# Mutating a nanobody against an NTF2 family protein

The target is a nuclear transport factor 2 (NTF2) family protein from Aurantiacibacter.

Target sequence: MRKFMMSLGALAVFAVHTAAPAQGDQQRSPEQVIASATAAYQARDRARFVAHFADDAIVDANGFSFQGRAQIAEAYAQNFRPDAPTVRVVDREAYGNRVIDTVEYTERGQVYCCTVTAYFVEDGQITYARVTM

Starting nanobody, numbered sequentially along the chain: QVQLVETGGGLVQPGGSLRLSCAASGFTFSDTGMGWARQVPGKGLEWVSYISSSGNTNYQDSVKGRFTISRDNAKSTVYLQMNSLKPEDTAVYYCATVLINIYVSGGKDSWGQGTQVTVSS

The predicted pose of the binder on its target:
């Protein structure tokens, strides 16, 4: 009697060693949250931009503190005019729950470089931002 | 298009008062936060006070309790009442619209010409 020698292709089941997937929108990475907020800003969509902030979020800019979505929306009103400067993120670094953007602004052919915005993100929302020029 | 015109500066003794006015045009004033900044001689530009479109206010610590920002949306005008003036308040005072990170204009339009405030005996 001849034995069948089956060639076992080694089916690597190493695919089961993949890390658990991220869960839901509330658990987007800080970097993903800031990328989404930046896209809303670049699209001139103030309502969508502000929606990335927690209800009690704080923005510190120019020596002033803006608390809550209503104050933040008002403070950014001029940044969302059709003729407002365009923005380009020239550097983005993420450290745990922090994202640090270096931002270049262009208005009428003039380039202003650079502002630095440090974001803190918790539960998929921006809880704090500091803008430095 | 944006125009900001500051008035009300002048020479005043320490402890005195001045009221600055800023007439604004070229944008929807009632939807826009407004502020005052100052250029102290030999120093950079610094923010002094902010008022939101809904009337919420912020002040730099050095002026809190002495200065009051207000707005009249019907007149498209923002005010700075300055009381208990000190020599260190001597500066050119500017009215501005954009208070978050960018001072942009089609030239000089995000800032007015400024108004000189001099506090001296």
């Amino acid at each position: 009697m001849r034995k069948f020698m089956m060639s076992l292709g080694a089916l690597a089941v190493f695919a089961v060693h993949t890390a658990a997937p991220a869960q839901g929108d509330q658990q987007r990475s800080p970097e993903q949250v800031i990328a989404s907020a930046t896209a809303a800003y670049q699209a001139r969509d103030r309502a969508r931009f502000v929606a990335h902030f927690a209800d009690d979020a704080i923005v510190d800019a120019n020596g002033f503190s803006f608390q809550g979505r209503a104050q933040i929306a008002e403070a950014y009103a001029q940044n969302f005019r059709p003729d407002a400067p365009t923005v380009r993120v020239v550097d983005r670094e993420a450290y745990g729950n922090r994202v640090i953007d270096t931002v270049e602004y262009t208005e009428r052919g003039q380039v202003y470089c650079c502002t630095v915005t440090a974001y803190f993100v918790e539960d998929g929302q921006i809880t704090y931002a500091r803008v430095t020029m | 298009q944006v125009q900001l015109v500051e008035t009300g500066g002048g020479l005043v003794q320490p402890g005195g008062s001045l009221r600055l006015s800023c007439a604004a045009s070229g944008f929807t004033f009632s939807d826009t936060g407004m502020g005052w900044a100052r250029q102290v001689p030999g120093k950079g530009l610094e923010w002094v006070s902010y008022i939101s479109s809904s009337g919420n206010t912020n002040y730099q610590d050095s002026v809190k309790g002495r200065f009051t920002i207000s707005r009249d949306n019907a007149k498209s005008t923002v005010y700075l009442q300055m009381n208990s003036l000190k020599p260190e308040d001597t500066a050119v005072y500017y009215c501005a619209t954009v208070l978050i990170n960018i001072y942009v204009s089609g030239g000089k339009d995000s800032w007015g010409q400024g108004t000189q405030v001099t506090v001296s005996s």

All structures and effects described here are a model's predictions, plausible but never checked by experiment.

Trial 1. F27H+N101Q is predicted to be neutral, so the starting design remains the incumbent. In CDR1, F27 only grazes the target's Q78, and histidine makes no lasting contact. In CDR3, the longer Q101 reaches a hydrogen bond with the target's Y41, but this brings no net gain.

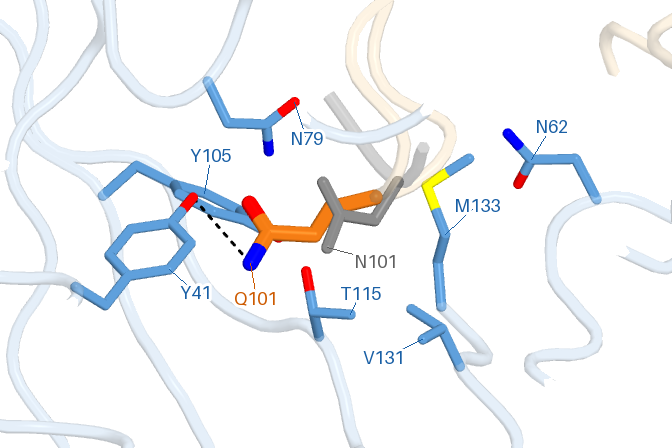
N101Q near Y41, N79 and T115, with the old side chain in gray, the new one in orange and target residues in blue. Dashes in these pictures mark polar contacts in a single prediction; a bond that most other predictions lack is treated as absent in the text.

Trial 2. N58Y+V104A is predicted to bind far better and becomes the incumbent. In CDR2, N58 rests against the target's F64 alone. Tyrosine covers F64, F66 and Q71 and hydrogen-bonds to Q71, pairing an aromatic ring with aromatic neighbors and a hydroxyl with an amide. CDR3 position 104 has no steady contact before or after, so Y58 is the likelier cause, though it is not tested alone.

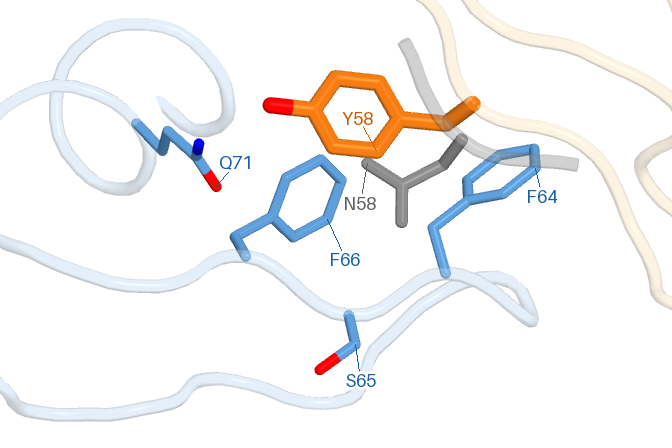
N58Y beside the target's F64, F66 and Q71.

Trial 3. D31E ranks lower and is dropped. D31, in CDR1, just brushes the target's Q78, while glutamate holds no steady contact, and the binder's N101 loses its packing against the target's T115. These small changes do not clearly explain the result.

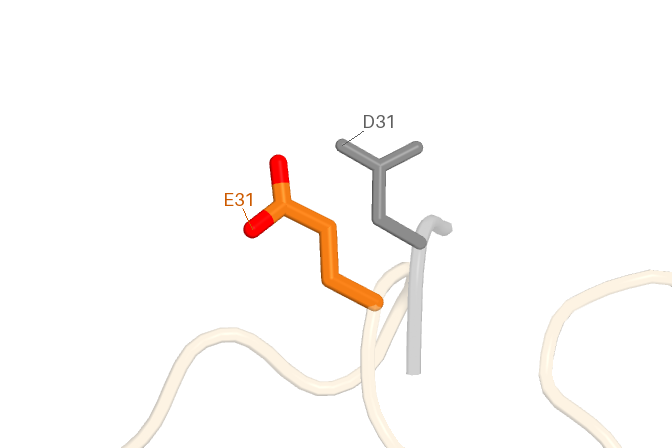
D31E, with no target residue close enough to be drawn.

Trial 4. With V98M the modelled interface improves, and the mutation is kept. This CDR3 valine only skims the target's N62, A75, Q78 and N79, whereas methionine settles against N62 and F64. Its longer, flexible, nonpolar side chain probably fills space that valine cannot reach.

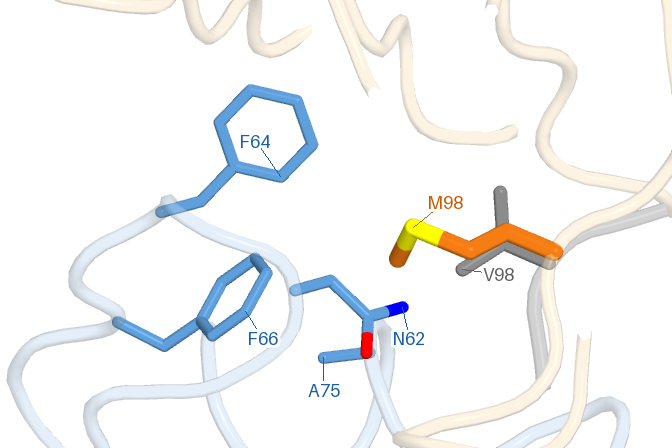
V98M among the target's N62, F64, F66 and A75.

Trial 5. S52K+I102L is strongly disfavored by the calculation, and the incumbent stays. Before the change, S52 in CDR2 hydrogen-bonds to the target's E74, and I102 in CDR3 lies against its P85 and Y105. Afterward, the model cannot place the binder reliably. Lysine complements glutamate in charge but may be too long for a spot that serine fits, although leucine's different branching could also be responsible.

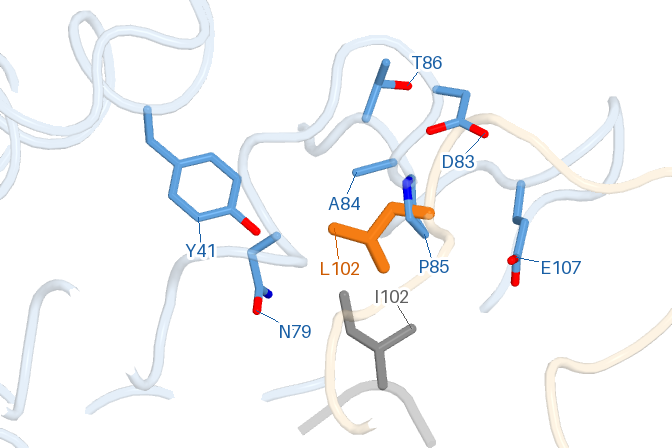
I102L laid onto the earlier design's pose, near the target's Y41, N79 and P85.

Trial 6. L99Y+G107Y, both in CDR3, ranks level with the incumbent and is not adopted. Y99 keeps leucine's backbone hydrogen bond to the target's N62 and its packing with Q78, N79 and P85, and adds A84. Y107 leans on the target's E107, which glycine hardly reaches. Both rings find room, but the extra contact yields no predicted benefit.

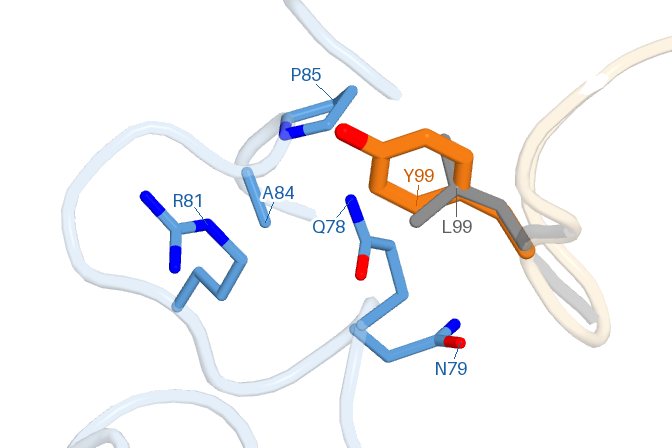
L99Y beside the target's Q78, N79, A84 and P85.

Trial 7. Y59W+S105V is predicted to bind worse and is discarded. CDR2 position 59 stays at the fringe, with tyrosine grazing the target's F64 and tryptophan grazing G63 and F64. In CDR3, S105 sits against the target's Y112, a contact that valine loses, and N101 gives up its backbone hydrogen bond to the target's N62. A disturbed CDR3 may be the cost, but either mutation could cause it.

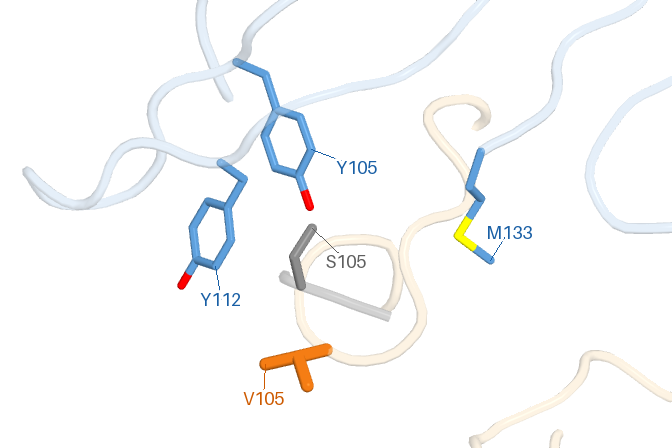
The binder's S105V near the target's Y105, Y112 and M133.

Trial 8. The calculation is indifferent to L99I+N101S, leaving the incumbent in place. I99 retains the target's Q78 and N79 but loses P85. N101 hydrogen-bonds to the target's backbone at N62, V131 and T132, while serine instead bonds to Y105 and nestles against Y105 and T115. Both positions keep their own backbone bonds to N62, which suggests that asparagine's side-chain network is replaceable.

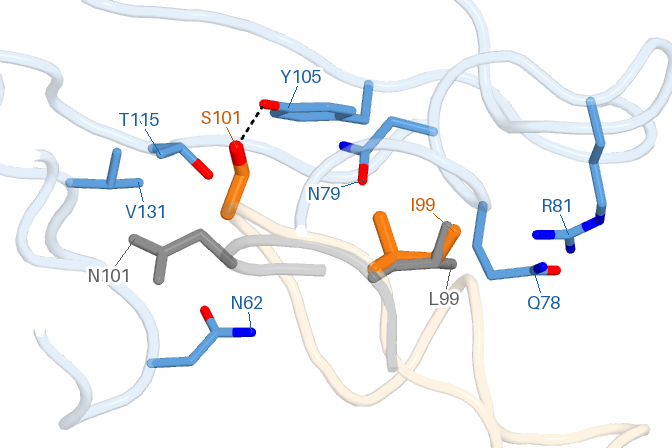
L99I and N101S with the target's N62, Q78, N79, Y105 and T115.

Trial 9. L99W is predicted to be deleterious and is not kept. Tryptophan preserves the backbone bond to the target's N62 and the contacts with Q78 and P85, but trades N79 for E107. Leucine, tyrosine and isoleucine all lie against N79, so the double ring may be too bulky to sit there.

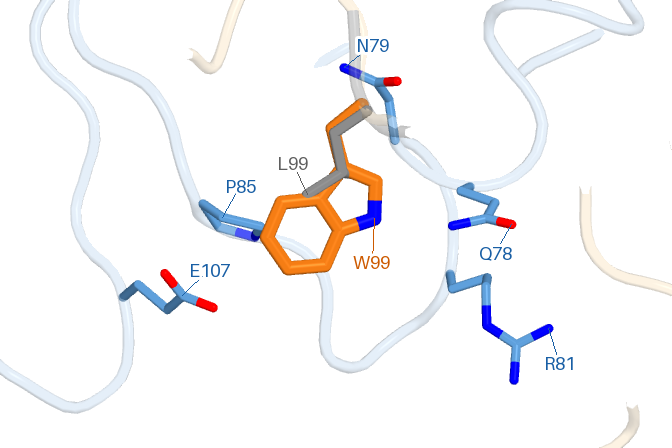
L99W near the target's Q78, N79, P85 and E107.

Trial 10. I100K ranks far lower, and the incumbent stands. I100, in CDR3, fills a hydrophobic pocket formed by the target's A61, F66, A75, Y76 and V131, and its backbone hydrogen-bonds to N79. With lysine, no dependable binding pose emerges. The likely reason is the cost of burying a charge among nonpolar side chains.

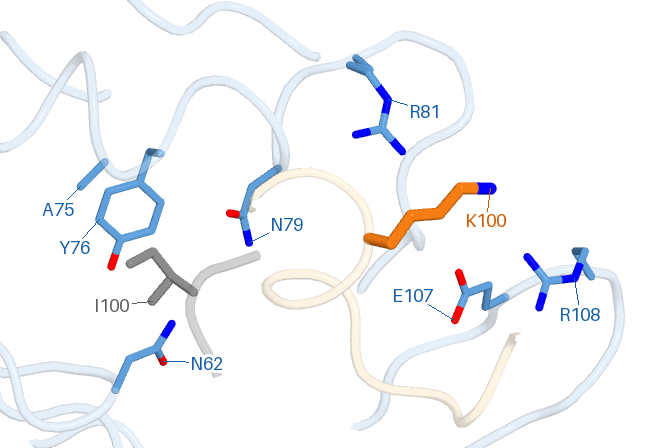
I100K laid onto the earlier design's pose, near the target's A75, Y76 and N79.

Trial 11. I100F makes the modelled interface deteriorate and is set aside. Phenylalanine still contacts the target's A61, A75, Y76 and V131, but loses F66, and its backbone bond moves from N79 to T115. The binder shifts, pulling M98 off the target's N62 and F64 and onto Q78 and N79. The pocket seems to select for shape as well as hydrophobicity.

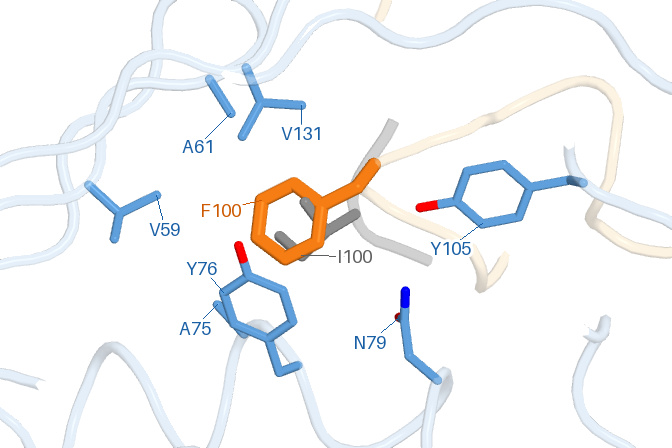
I100F among the target's A61, A75, Y76 and V131.

Trial 12. Y50F+N101G is favored by the calculation and becomes the incumbent. In CDR2, F50 lies against the target's F64 and F66 just as tyrosine does, so the hydroxyl appears dispensable. G101 gives up asparagine's side-chain contacts, keeps the backbone bond to the target's N62 and adds one to T115. Glycine may let the loop settle closer, or phenylalanine may suit the nonpolar patch better, and this trial cannot separate the two.

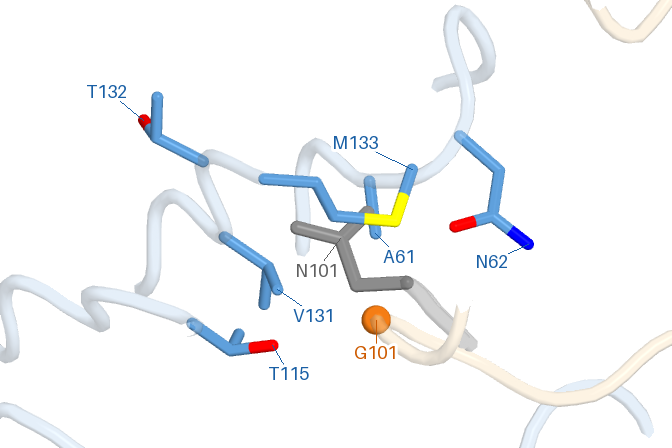
N101G near the target's N62, T115, V131 and T132.

Trial 13. I100Y is predicted to bind far worse, so isoleucine stays. Tyrosine keeps the backbone bond to the target's N79 but leaves the pocket, lying against P85 and E107 and hydrogen-bonding to E107. The pose shifts, M98 loses the target's N62 and F64, and L99 loses its backbone bond to N62. A large ring with a polar tip apparently fits the pocket poorly, and its new bond does not compensate.

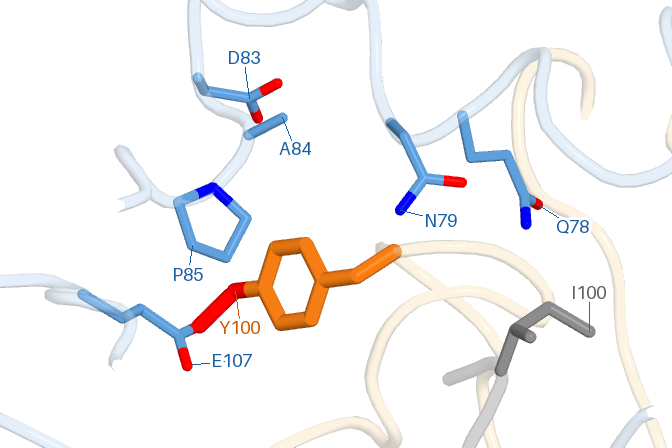
I100Y near the target's N79, P85 and E107, with the old binder laid onto the new pose.

Trial 14. Y59W+G101Y ranks below the incumbent and is dropped. Position 59 only brushes the target's G63 and F64 with either ring. Y101 gains a hydrogen bond to the target's Y41 but loses the backbone bond to T115, and neighboring I102 moves from the target's P85 and Y105 to M133. Tyrosine may crowd the loop, though Y59W also appears in the lower-ranked trial 7 and could share the blame.

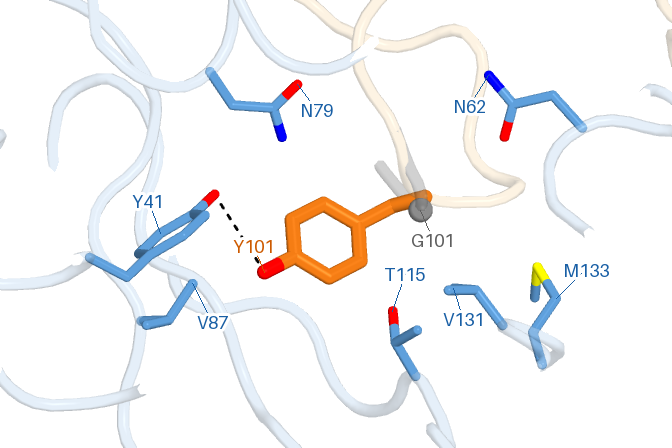
G101Y near the target's Y41, N62 and T115.

Trial 15. Under S52R+Y58V the modelled interface deteriorates sharply, and the incumbent is unchanged. Arginine gives up serine's hydrogen bond to the target's E74, instead lying along Q71 and E74 and bonding to the backbone of S65. V58 scarcely reaches the target's F64 and loses F66 and Q71. The pose shifts, and the binder's S54 also loses a bond to E74. Both mutations remove CDR2 contacts, so both plausibly contribute.

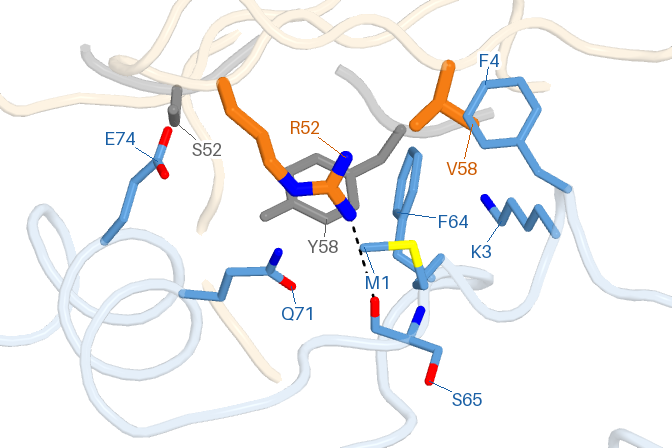
S52R and Y58V near the target's F64, S65, Q71 and E74.

The best design overall comes from trial 12 and carries Y50F+N58Y+V98M+N101G+V104A. It has a confidently modelled interface and is predicted to bind far better than the starting nanobody.

Final sequence: QVQLVETGGGLVQPGGSLRLSCAASGFTFSDTGMGWARQVPGKGLEWVSFISSSGNTYYQDSVKGRFTISRDNAKSTVYLQMNSLKPEDTAVYYCATMLIGIYASGGKDSWGQGTQVTVSS

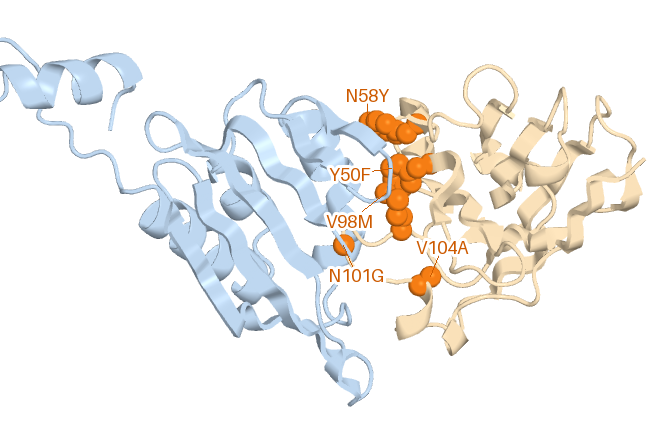
The final complex, with the target in pale blue, the binder in pale orange and the side chains that differ from the start as orange spheres.

For this target, the predictions favor nonpolar cover over F64 and F66. The binder supplies it with aromatic rings at W47, F50 and Y58 and a flexible methionine at 98, with Y58 also bonding to the target's Q71. They also favor a branched aliphatic residue at binder position 100, where isoleucine fills the pocket of the target's A61, F66, A75 and Y76 and outranks phenylalanine, tyrosine and lysine.

Around that anchor, the favored CDR3 makes backbone hydrogen bonds to the target's N62, N79 and T115. Binder position 99 appears to accept leucine, isoleucine or tyrosine, and the best design has glycine at 101, followed by I102 against the target's P85 and Y105 and Y103 against its M133. In CDR2, the small, polar S52 and S54 hydrogen-bond to the target's E74.

The calculation argues against charge or rings at binder position 100, tryptophan at 99 and glutamate at 31. Long basic residues at 52, valine at 58 or 105, tryptophan at 59, tyrosine at 101 and leucine at 102 also warrant caution, though each appears only alongside another mutation.